User: My target is an Actinomycetota chorismate mutase: MRAIRGAITVTEDTPDEVVSATRLMLEDIIARNDLLPDDMVSLIFTATGDVTSQFPAVAAREMGLLGVPLLCATEIPVPGSLPMCVRVMLHAYMPVDAEVSHSYLREAVRLRDDLVDGGDAGGSANL

My starting nanobody is: EVQLVESGGGLVQAGESLRLSCAASGSTLSNVIVGWYRQPPGKQREGVAAILATGLTVYAESVKGRFAISKANAKNTVYLQMNSLRPEDTAVYYCKVLVGFDDYWGQGTQVTVSS

How does it sit?

Model: Numbering each chain sequentially, the binder's CDR2 lies across target Glu27, Ile30, Asp34 to Pro37, and Met63. Ile33 in CDR1 also meets Pro37, and Phe101 in CDR3 meets target Leu66. Binder Tyr37 and Lys96 engage target Asp38, while binder Lys64 pairs with target Asp34. All structures and binding changes here are computed, not measured.

User: Binder Val58 rests on target Ile30, Asp34, Leu35 and Leu36. How would V58Y change engagement?

Model: Predicted engagement weakens sharply, and no reliable pose emerges. The ring is probably too large for this spot.

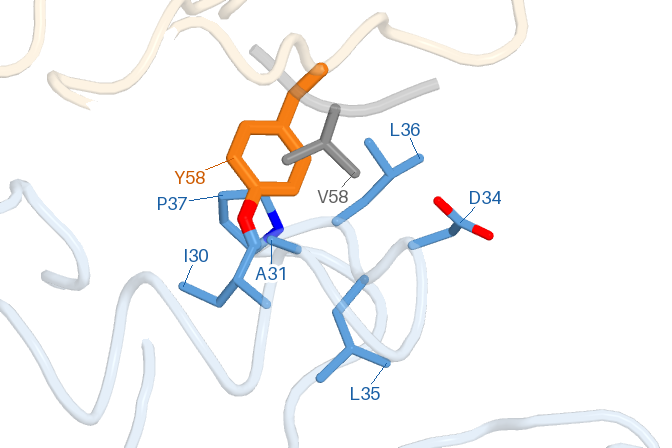
V58Y near target Ile30 and Asp34 to Pro37, with the old side chain gray, the new one orange and target residues blue. Only one of the repeated predictions is pictured each time, with dashes for its possible hydrogen bonds; the text counts only contacts that most of the models share.

User: Ile33 touches target Pro37, Gly64 and Leu65. Should I33L be avoided?

Model: No, it boosts predicted binding and becomes the working design. Leu33 loses Leu65, but binder Leu52 gains target Met63, and binder Leu98 gains Leu66. Moving the side-chain branch may let its neighbors settle closer.

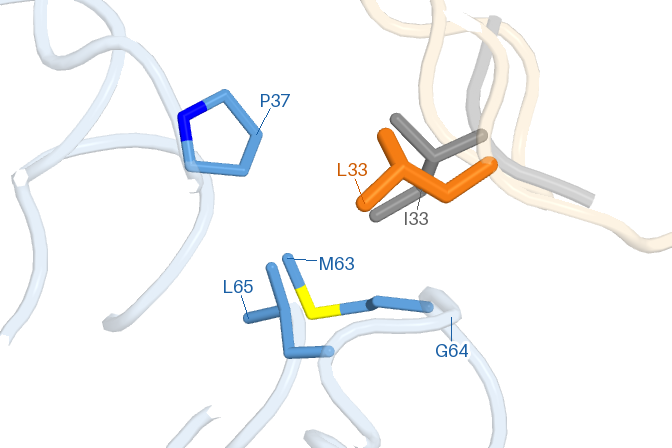
I33L beside target Pro37 and Met63 to Leu65.

User: Tyr59 grazes target Asp34 and Leu36. Give me a call on Y59F: keep, cut, or indifferent?

Model: Indifferent; modelled binding is flat, so Tyr59 stays. Phenylalanine grazes the same pair, suggesting the hydroxyl contributes little.

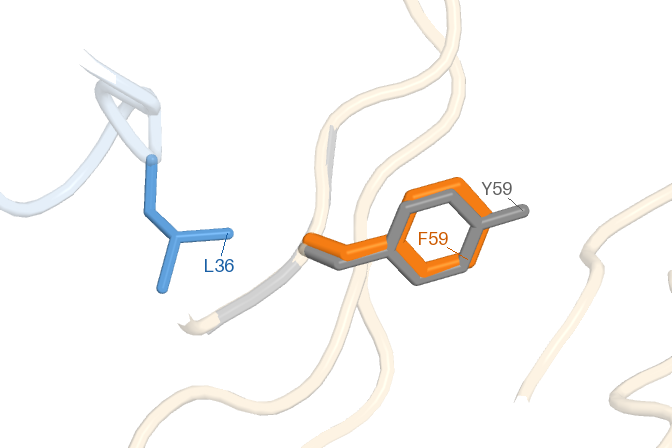
Y59F beside target Leu36.

User: What would V58I do where valine meets target Ile30 and Asp34 to Leu36?

Model: It greatly weakens predicted engagement. Isoleucine keeps those contacts and adds Pro37, but binder Leu52 loses Met63. Even one extra carbon may lever CDR2 out of place.

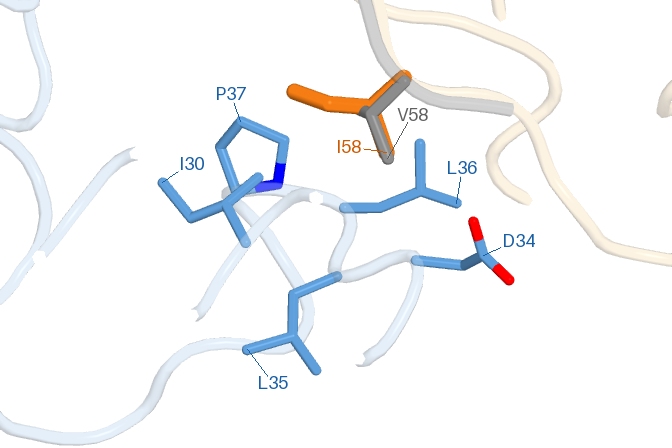
V58I against target Ile30 and Asp34 to Pro37.

User: Leu52 leans on target Met63. Should I avoid L52Y?

Model: No, predicted binding improves, and it joins Leu33 in the working design. Tyr52 reaches target Ile30, Pro37, Met40 and Leu65 and hydrogen-bonds to Leu35's backbone, while binder Thr54 gains Arg23. The ring seems to fill a hydrophobic hollow that leucine leaves partly empty.

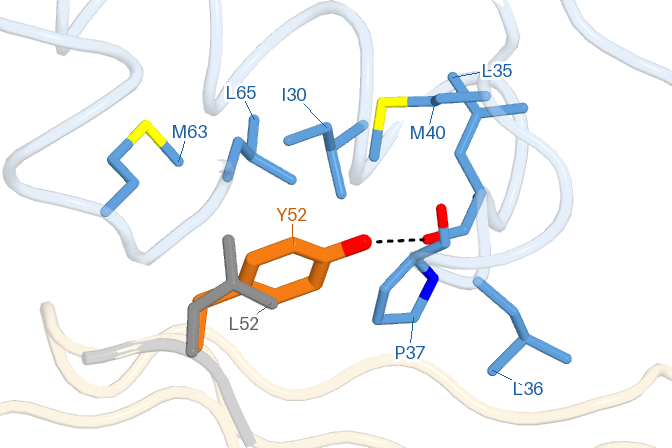
L52Y among target Ile30, Leu35, Pro37, Met40, Met63 and Leu65.

User: Val58 still contacts target Ile30 and Asp34 to Leu36. Keep or cut V58A?

Model: Indifferent; computed binding hardly moves, so valine stays. Alanine retains only Asp34, and binder Thr54 loses Arg23. Valine's packing appears dispensable.

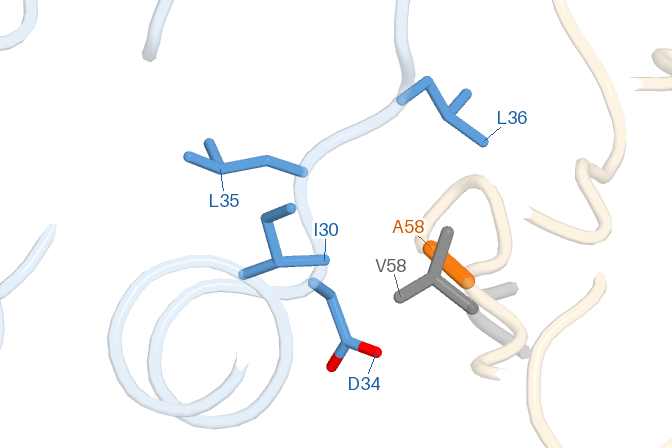
V58A near target Ile30 and Asp34 to Leu36.

User: How would V58L change engagement with that same patch?

Model: The prediction is far weaker, with no dependable placement. Tyrosine, isoleucine and leucine together suggest a size limit around valine.

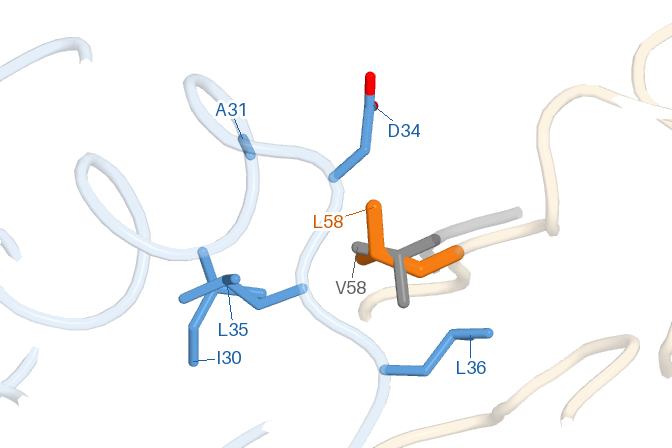
V58L near target Ile30, Ala31 and Asp34 to Leu36.

User: Leu33 touches target Pro37 and Gly64, Leu56 touches Glu27 and Ile30, and Lys96 salt-bridges Asp38. Should L33Y/L56Y/K96A be avoided?

Model: Yes, predicted binding drops steeply and the pose becomes uncertain. Crowding or the missing charge could be responsible; this variant cannot separate them.

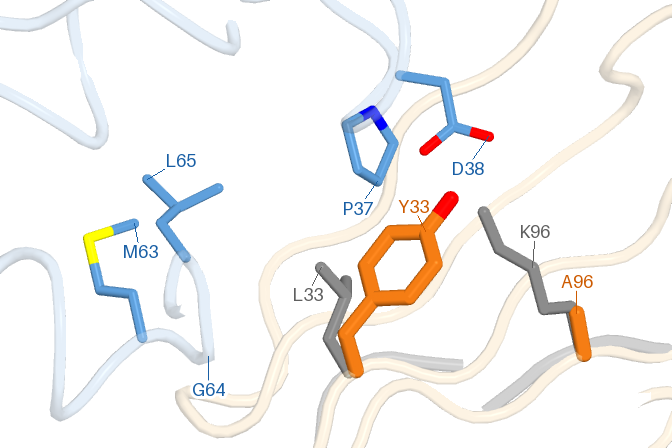
L33Y and K96A laid onto the working design's pose, near target Pro37, Asp38 and Gly64.

User: Ala53 contacts target Met63 and shares a backbone hydrogen bond with it. Leu33 sits on Pro37 and Gly64, and Val58 on its usual patch. Your call on L33R/A53W/V58L?

Model: Cut; modelled binding is much worse, without a trustworthy pose. V58L is similarly damaging alone, so this says little about the other mutations.

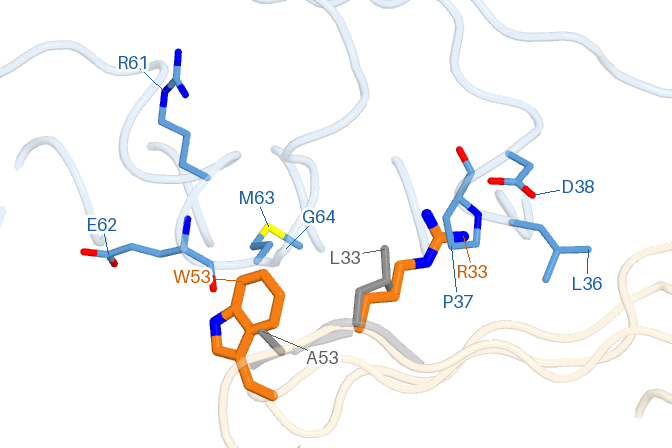
L33R and A53W laid onto the working design's pose, near target Pro37 and Glu62 to Gly64.

User: Tyr52 spans target Ile30, Pro37, Met40 and Leu65 and bonds to Leu35. How would Y52G affect engagement?

Model: Expected engagement falls heavily, and the binder finds no clear position. Glycine presumably empties the hollow and may also loosen the loop.

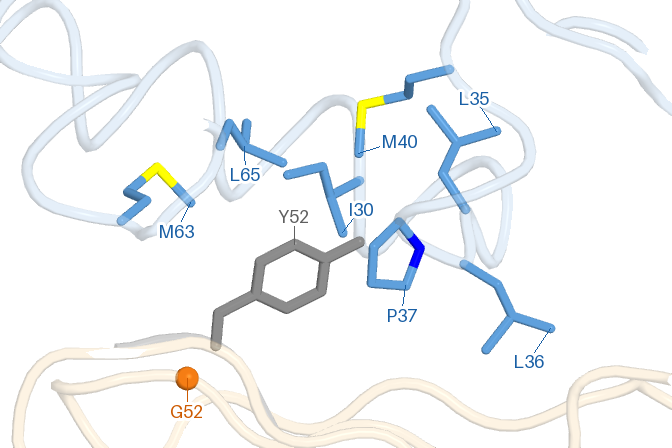
Y52G laid onto the working design's pose, among target Ile30, Pro37, Met40 and Leu65.

User: Binder Val34 has no lasting target contact, Leu56 meets target Glu27 and Ile30, and Val58 meets Ile30 and Asp34 to Leu36. Is V34A/L56F/V58A one to avoid?

Model: No, it raises predicted binding, and all three enter the working design. Phe56 keeps leucine's partners, Ala58 only brushes the target, and Ala34 stays clear. Tyr52 gains Met63 but loses Met40 and its Leu35 hydrogen bond, and Thr54 loses its bond to Glu27. A broader ring beside a smaller residue 58 may fit the target helix better, but no single mutation can be credited.

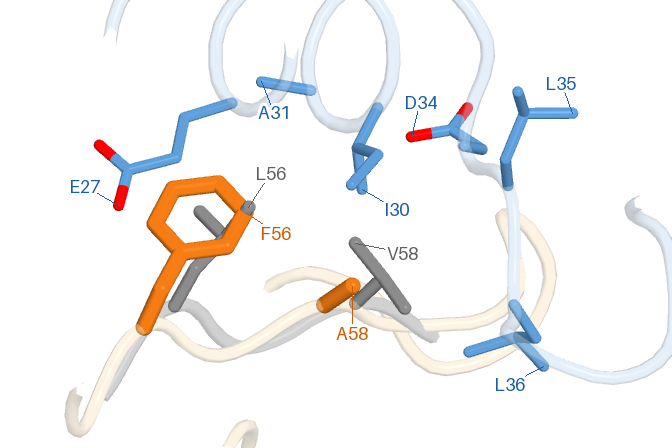
L56F and V58A against target Glu27, Ile30 and Asp34 to Leu36.

User: Leu33 contacts target Pro37 and Gly64, Phe56 covers Glu27 and Ile30, and Tyr59 skims Asp34 and Leu36. Keep or cut L33Y/F56G/Y59L?

Model: Cut; computed binding worsens greatly, with no settled pose. Added bulk at 33 and lost packing at 56 are both plausible causes.

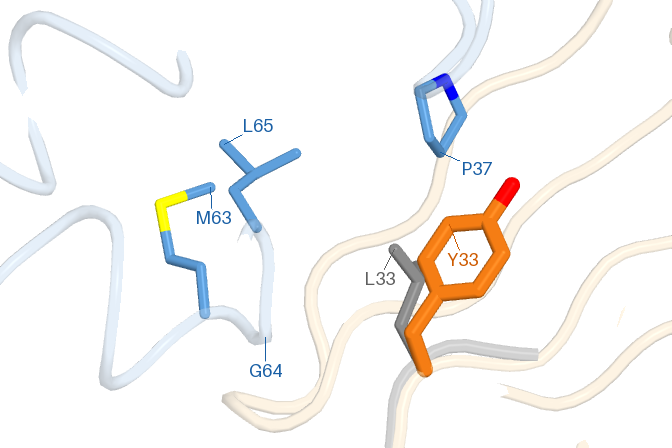
L33Y laid onto the working design's pose, beside target Pro37 and Met63 to Leu65.

User: Ala53 holds target Met63, Ala58 brushes Ile30, Leu35 and Leu36, and Tyr59 skims Asp34 and Leu36. What does A53S/A58V/Y59F do to engagement?

Model: It weakens it substantially in the prediction. Yet Ser53 adds a hydrogen bond to Met63's backbone, Val58 regains its old packing, and Phe59 still grazes Asp34. The contacts don't explain the loss.

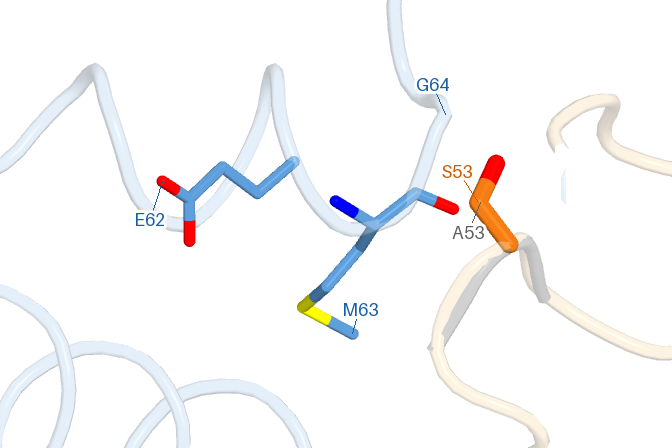
A53S beside target Glu62, Met63 and Gly64.

User: Tyr52 now touches target Ile30, Pro37, Met63 and Leu65. Gly100 grazes target Leu66, and Phe101 rests against it. Should Y52D/G100F/F101L be avoided?

Model: Yes, predicted binding plunges and no convincing pose remains. Burying aspartate in a hydrophobic hollow is probably costly, though the CDR3 mutations may contribute.

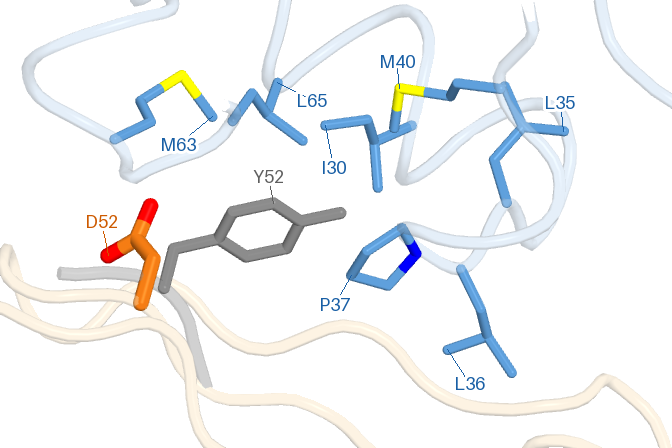
Y52D laid onto the working design's pose, among target Ile30, Pro37, Met63 and Leu65.

User: Phe56 lies over target Glu27 and Ile30. Your call on F56N?

Model: Cut; modelled binding is far poorer and the placement unreliable. Small, polar asparagine likely cannot cover Ile30 and Glu27's carbon chain as leucine or phenylalanine does.

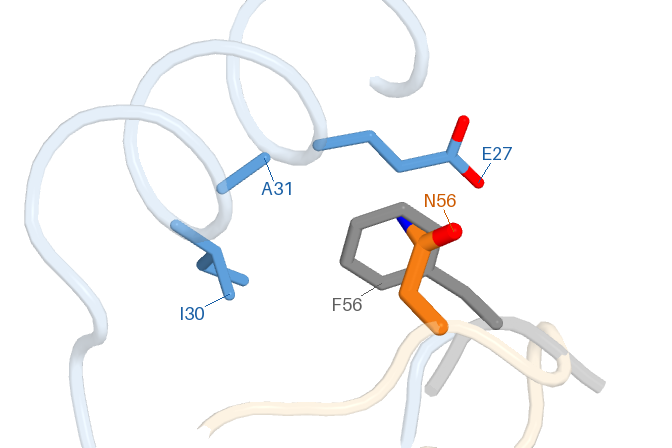
F56N near target Glu27, Ile30 and Ala31.

User: Leu33 and Tyr52 share target Pro37, while Thr54 touches Arg23 and Met63. How would L33Y/Y52V/T54R change engagement?

Model: Predicted engagement is much weaker, with no firm pose. Tyrosine may crowd position 33, valine may underfill the hollow, and arginine may repel target Arg23, but these effects aren't separable here.

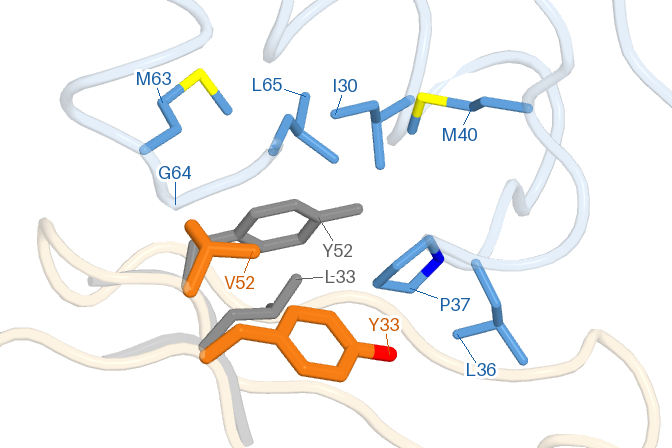
Y52V and L33Y laid onto the working design's pose, near target Ile30, Pro37, Met63 and Gly64.

User: Lys96 forms a salt bridge with target Asp38. Should I avoid K96Q?

Model: Not necessarily; it is predicted to be neutral, so lysine stays. Glutamine makes no lasting target contact, suggesting the bridge adds little, perhaps because water competes for both charges.

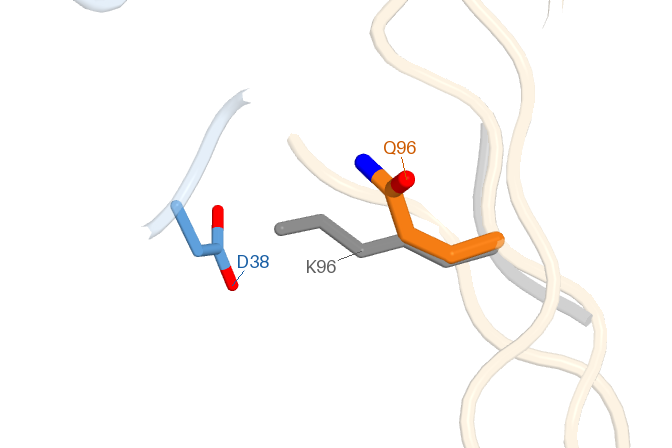
K96Q near target Asp38.

User: Which design is best overall, and what does this target want?

Model: The best carries I33L/V34A/L52Y/L56F/V58A, with a confidently modelled interface and far better predicted binding than the start: EVQLVESGGGLVQAGESLRLSCAASGSTLSNVLAGWYRQPPGKQREGVAAIYATGFTAYAESVKGRFAISKANAKNTVYLQMNSLRPEDTAVYYCKVLVGFDDYWGQGTQVTVSS

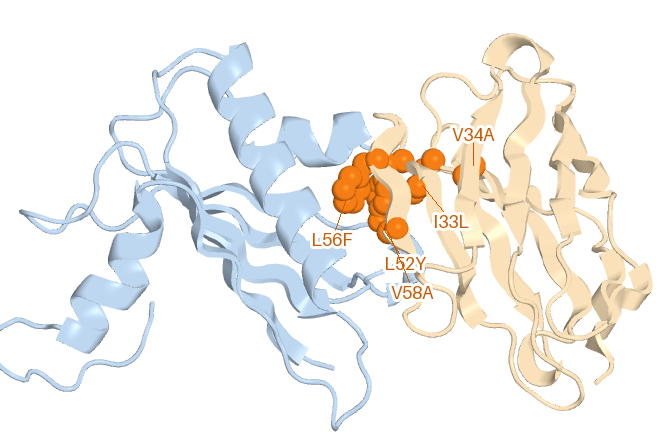
The final complex, target pale blue and binder pale orange, with side chains that differ from the start as orange spheres.

The predictions favor hydrophobic packing centered on CDR2. Binder position 52 wants a large ring, with tyrosine fitting among target Ile30, Pro37, Met63 and Leu65. Position 56 wants phenylalanine or leucine over Glu27 and Ile30. Position 33 favors leucine against Pro37 and Gly64, and position 58 should stay small, with alanine in the best design.

Around that core, the model retains Ala53's backbone bond to target Met63, Tyr37's bond to Asp38, Lys64's salt bridge to Asp34 and Phe101 against Leu66, though none is tested alone. The Lys96 charge and Tyr59 hydroxyl look optional.

The predictions argue against anything larger than valine at 58, stripping the side chain from 52, or a small polar residue at 56. Tyrosine and arginine at 33 fare poorly too, but appear only alongside other mutations. On this surface, fit seems to matter more than extra contacts or hydrogen bonds.